User: The target is a cupin from Gammaproteobacteria.

Target sequence: MAKPKNRADLPEGFTYRGTLPTDPNGVELMLEGWDAGTSEPPHCHPGDDMTVMSQGEMHVQFYVVENNKLVKDGPVEIYKQGETAYIRKGQIHSVNYVNTCKLVYVHNGAFDFIESELPMADDA

Starting nanobody: EVQLVESGGGLVQPGGSLTLSCAASGFTVSSYLMAWYRQAPGKKRELVAGISQDGRTFYMDSVKGRFTISRDNAKNSVYLQMNSLRAEDTAVYYCAAVDITPDLEEYWGQGTLVTVSS

The predicted pose of the binder on its target:
Amino acid sequence: MAKPKNRADLPEGFTYRGTLPTDPNGVELMLEGWDAGTSEPPHCHPGDDMTVMSQGEMHVQFYVVENNKLVKDGPVEIYKQGETAYIRKGQIHSVNYVNTCKLVYVHNGAFDFIESELPMADDA
Amino acid sequence: EVQLVESGGGLVQPGGSLTLSCAASGFTVSSYLMAWYRQAPGKKRELVAGISQDGRTFYMDSVKGRFTISRDNAKNSVYLQMNSLRAEDTAVYYCAAVDITPDLEEYWGQGTLVTVSS
């Protein structure tokens, strides 16, 4: 998920246009754009969030931790225009933006991007 | 012309209930992310609850379990059921629509006042 105003190093190809009102300690709507082929590494957030796709195709992979490694948790989830990704507090995920994406990102509580530092488990 | 008209505000005792309504015209509510915001005196406007085009909902922490957002596509309307009201819920409540077209435009109603007071 996009990482907005409380990060100094916004990803290349990301744009942010916040909605009013803005409340970084509550629920906030963020209007985001992502260029085709951009991605986010495995990470989680300190609160629940929701992504509503307005344009494009977003792929989300969830993970769990087993033996200090990241293990894929189910298949890639695919979200297209009008579809909503719901991600719970602490749920580890990565994101691929297949084409140019525009979306509404809703976060609950103070936003943070908590990148996982664990290695990926080897495929069997 | 896009219009959002809120109603259902009023004076209520702590622990009481109210249902807010938002009637939309000039667009179809199921094509937008619909949300309720509130603004208490002297405070910034805050997002209370929302409902996405495919019906998923979200809530600020302080209202979870007490407030329910819903949508009636046949009446082109959005509702906020508010239960177990507290003095801290006193605010002007606004209905908003986020247009999910590529331009991502926002539309707002005029608001309805909710006063929770013993």

Advisor: Every structure and binding outcome here is a computer prediction, not a measurement.

User: Numbering each chain sequentially, what does binder Tyr59 to Ile do?

Advisor: The predicted effect is neutral, so the starting design remains the reference. In CDR2, Tyr59 only grazes target Val27 and Asn108. The variant has no reliably modelled pose, leaving isoleucine's contacts unknown.

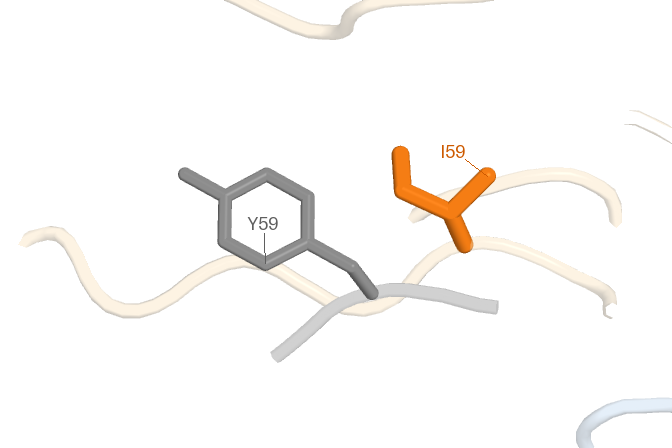
Binder Tyr59 to Ile, with the old side chain gray and the new one orange; target residues, when close enough to appear, are blue. These views use one predicted model apiece and draw its polar contacts as dashes; a bond that most other predictions lack is treated as absent in the text.

User: And Leu33 to Phe?

Advisor: Again the predicted effect is neutral, and Leu33 stays. This CDR1 leucine rests on target Val52 and Val104, whereas phenylalanine meets Leu29, Met50, Val52 and Val106. The hydrophobic patch seems to accommodate either.

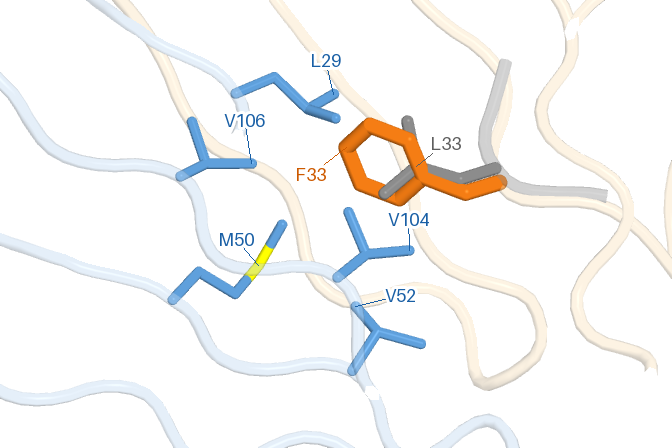
Leu33 to Phe beside target Leu29, Met50, Val52, Val104 and Val106.

User: What about Asp54 to Gln?

Advisor: That has a negative predicted effect. Asp54 in CDR2 hydrogen-bonds to both the backbone and side chain of target Thr84. The variant's pose is uncertain, but the longer, uncharged glutamine probably fits those bonds poorly.

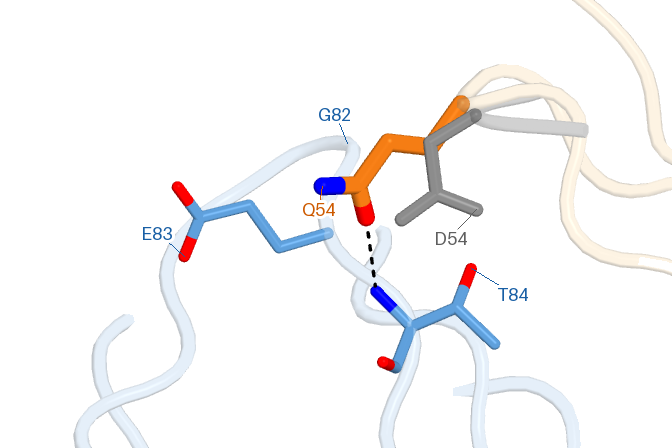
Asp54 to Gln near target Gly82, Glu83 and Thr84.

User: Ser52 to Leu together with Arg56 to Phe?

Advisor: The pair's predicted effect is negative. In the reference CDR2, Ser52 brushes target Met50, Val52 and Thr84, while Arg56 lies against Thr84. Added bulk may crowd this spot, though no dependable pose emerges and neither replacement is isolated.

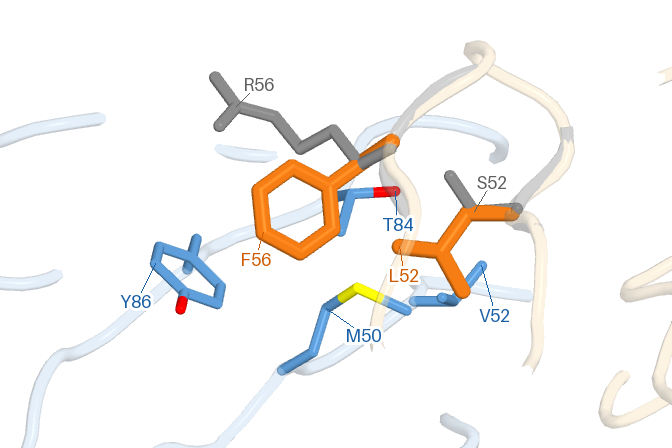
Ser52 to Leu and Arg56 to Phe, overlaid on the reference pose by target Met50, Val52, Thr84 and Tyr86.

User: How does Val98 to Thr fare?

Advisor: Its predicted effect is negative. Val98 in CDR3 lightly touches target Leu29, Leu31 and Val104. The variant cannot be placed with confidence, but threonine's hydroxyl plausibly suits these nonpolar neighbours less than valine's methyl.

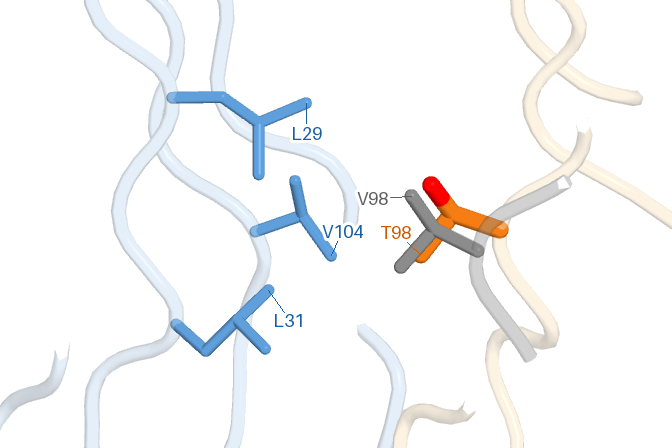
Val98 to Thr with target Leu29, Leu31 and Val104.

User: Leu33 to Glu?

Advisor: The effect is predicted to be negative. Leucine covers target Val52 and Val104, where burying a carboxylate would likely be costly. That is an inference, since the variant's placement is unresolved.

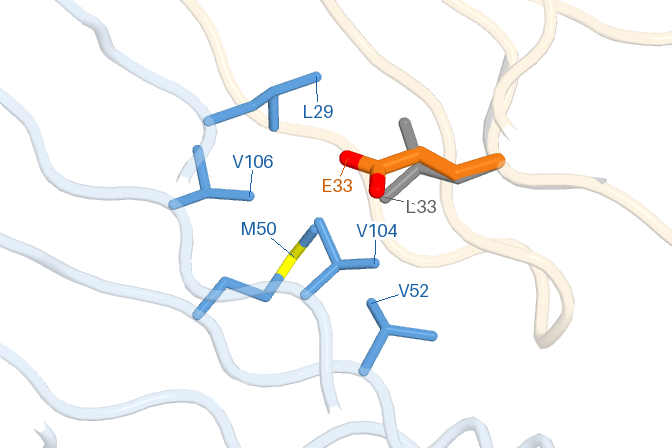
Leu33 to Glu, overlaid on the reference pose by target Leu29, Met50, Val52, Val104 and Val106.

User: What of Gln53 to Lys with Arg56 to Glu?

Advisor: Together they have a negative predicted effect. Gln53 skims target Val52 and Gly82, and Arg56 leans on target Thr84. Changing the charges around binder Asp54 may unsettle CDR2, but there is no trustworthy pose, and either replacement could be responsible.

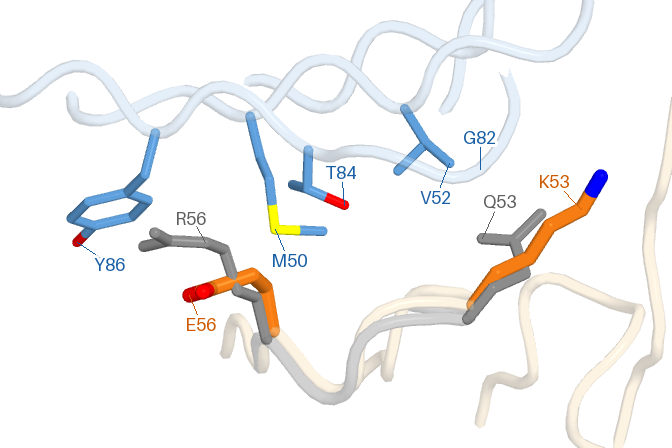
Gln53 to Lys and Arg56 to Glu, overlaid on the reference pose near target Val52, Gly82 and Thr84.

User: Thr57 to Ile with Glu106 to Leu?

Advisor: The predicted effect is positive, and this variant becomes the reference. Position 57 in CDR2 makes no lasting target contact either way. In CDR3, Glu106 rests on target Thr19, while leucine just reaches target Leu31. Binder Gln53 gains a hydrogen bond to the target's Gly82 backbone, and framework packing shifts around target Leu20, Pro21 and Thr22. These contacts do not reveal which replacement helps.

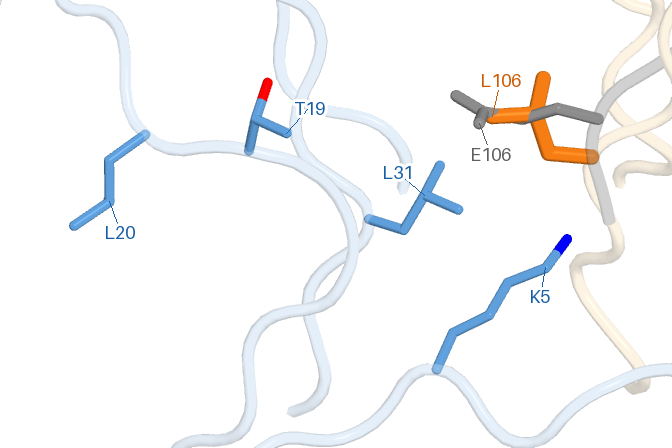
Glu106 to Leu among target Lys5, Thr19, Leu20 and Leu31.

User: What does Gln53 to Thr do?

Advisor: It has a positive predicted effect and joins the reference. Threonine keeps glutamine's hydrogen bond to the target's Gly82 backbone. Binder Ser52 gains one to target Thr84, and binder Leu33 and Leu47 pick up target Val52 and Val106 respectively, although some framework contacts disappear. The shorter side chain may let CDR2 settle closer.

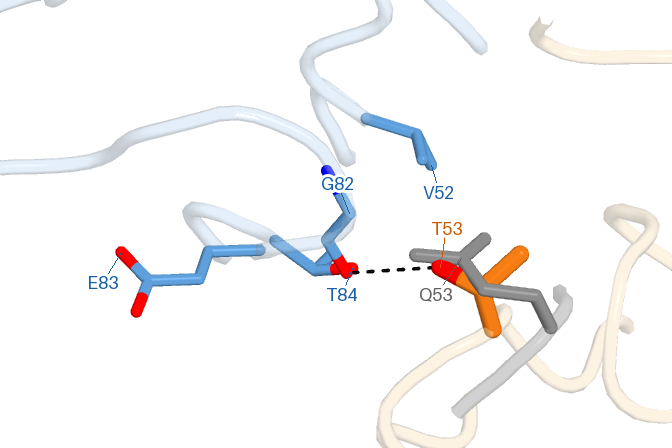
Gln53 to Thr beside target Val52, Gly82, Glu83 and Thr84.

User: Tyr59 to His?

Advisor: Here the predicted effect is negative. Tyrosine grazes target Asn108, while histidine holds no steady contact. The salt bridge from binder Lys64 to target Asp48 also disappears, so the cost may be indirect.

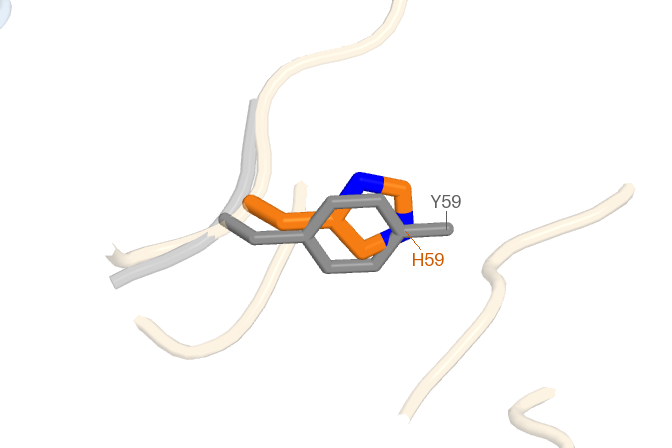
Tyr59 to His, with no target residue near enough to draw.

User: And Tyr32 to Met?

Advisor: A negative effect is predicted. Neither side chain at this CDR1 position steadily engages the target. Packing against target Met50 passes from binder Ser52 to Leu33, which does not clearly explain the result.

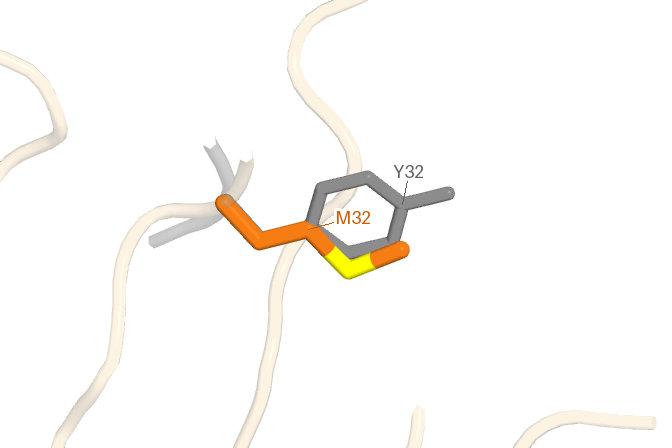
Tyr32 to Met, with no target residue in drawing range.

User: How about Leu106 to Ile?

Advisor: The predicted effect is negative. Both the reference's leucine and the isoleucine sit against target Thr19, but binder Ser52 loses target Met50 and binder Trp108 loses target Val27. Branching nearer the backbone may shift the nanobody's seating.

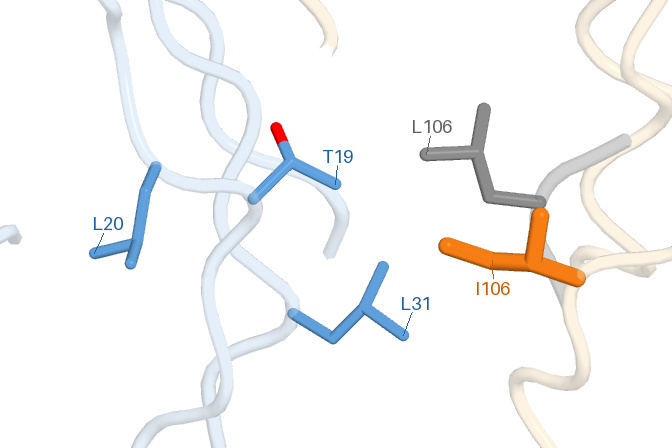
Leu106 to Ile near target Thr19, Leu20 and Leu31.

User: Leu106 to Arg?

Advisor: Its predicted effect is strongly negative. Leucine lies on target Thr19, whereas the arginine variant has no reliable pose. A long, positively charged side chain may fit badly among the nearby target leucines.

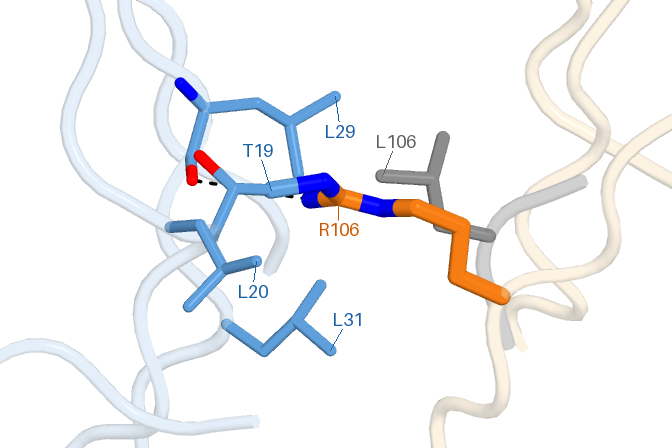
Leu106 to Arg with target Thr19, Leu20, Leu29 and Leu31.

User: What happens with Phe58 to Leu?

Advisor: A large positive effect is predicted, making this the reference. In CDR2, leucine keeps phenylalanine's contacts with target Asp48, Asp49, Met50, Tyr86, His107 and Asn108, and adds Val106. Binder Tyr37 now meets target Glu28 and Leu29 and hydrogen-bonds to the Glu28 backbone, though binder Leu33 loses target Val52. The smaller side chain probably fits this pocket better, letting the framework approach.

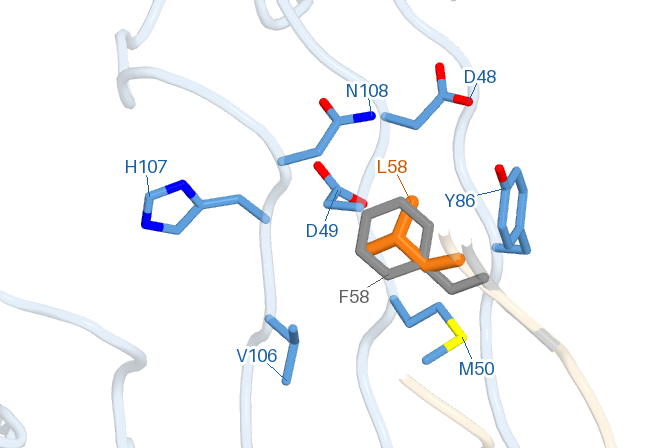
Phe58 to Leu amid target Asp48, Asp49, Met50, Tyr86, Val106, His107 and Asn108.

User: Thr101 to Asn with Leu106 to Asp?

Advisor: For this pair the predicted effect is strongly negative. In CDR3, Thr101 brushes target Ser54, and Leu106 now covers target Thr19 and Leu29. A short, charged aspartate likely sacrifices that packing, but the pose is uncertain and Asn101 may contribute.

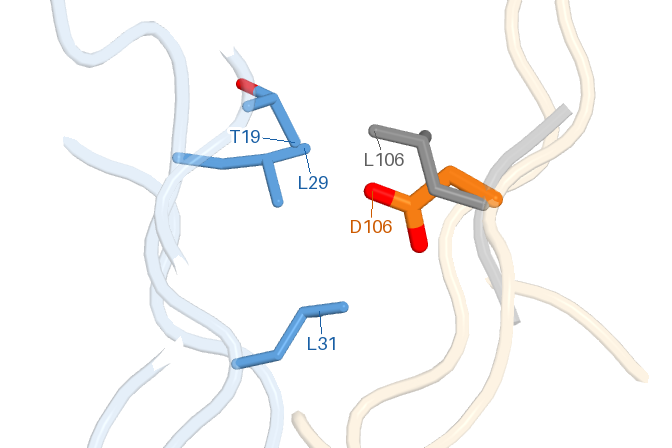
Leu106 to Asp, overlaid on the reference pose by target Thr19, Leu29 and Leu31.

User: Leu104 to Lys with Glu105 to Trp?

Advisor: The prediction is a large negative effect. Leu104 in CDR3 nestles against target Leu31, Ser54, Lys102 and Leu103, and its backbone hydrogen-bonds to target Arg17. Lysine retains only the Leu31 packing, while bonding to the target backbone at Glu32 and Leu103. Glu105 grazes target Met1, and tryptophan finds no steady partner. Binder Tyr37 also loses its packing against target Glu28 and Leu29. Lost hydrophobic contact is a plausible cause, though the replacements cannot be separated.

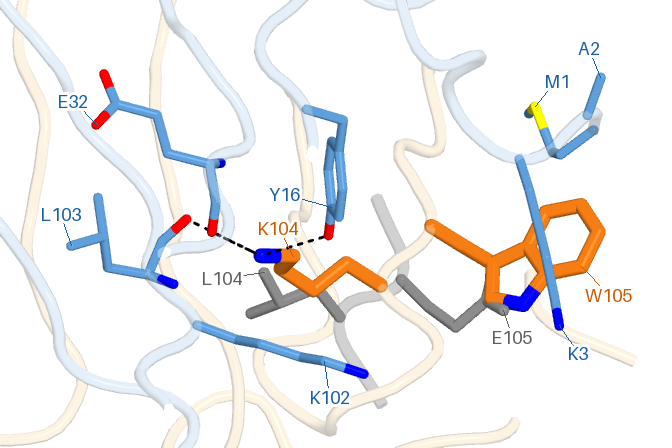
Leu104 to Lys and Glu105 to Trp near target Met1, Glu32, Lys102 and Leu103.

User: Which design ranks highest?

Advisor: The one carrying Gln53 to Thr, Thr57 to Ile, Phe58 to Leu and Glu106 to Leu. Its predicted binding is far better than the starting design's, and its interface is confidently modelled.

Its sequence: EVQLVESGGGLVQPGGSLTLSCAASGFTVSSYLMAWYRQAPGKKRELVAGISTDGRILYMDSVKGRFTISRDNAKNSVYLQMNSLRAEDTAVYYCAAVDITPDLELYWGQGTLVTVSS

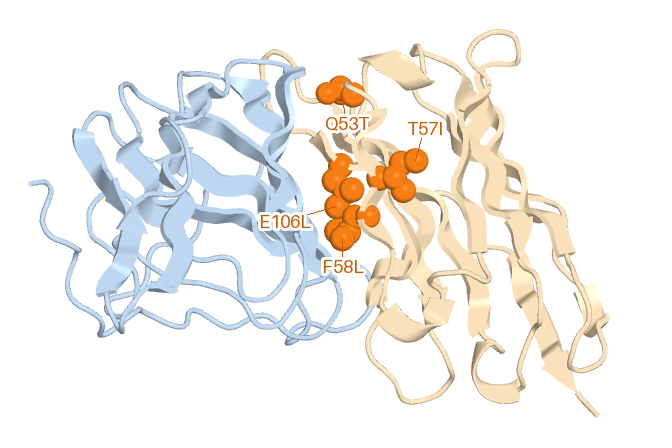
The whole complex, with the target pale blue, the binder pale orange and side chains differing from the start as orange spheres.

User: What does this target want from a binder?

Advisor: The predictions favor well-fitted aliphatic side chains beside short polar ones. Binder Leu58 outperforms phenylalanine in the pocket around target Met50 and Tyr86. Binder Leu33 and Val98 cover target Val104, while binder Leu104 and Leu106 lie against target Leu31 and Leu29 respectively. In CDR2, Ser52, Thr53 and Asp54 supply hydrogen bonds to target Gly82 and Thr84, with framework Tyr37 and Lys64 engaging target Glu28 and Asp48.

On the binder, the predictions disfavor glutamate at 33, threonine at 98, glutamine at 53 or 54, and isoleucine or especially arginine at 106. Lysine at 104 and aspartate at 106 are suspect, though seen only in pairs. Even away from the main contacts, tyrosine is favored over methionine at 32 and histidine at 59.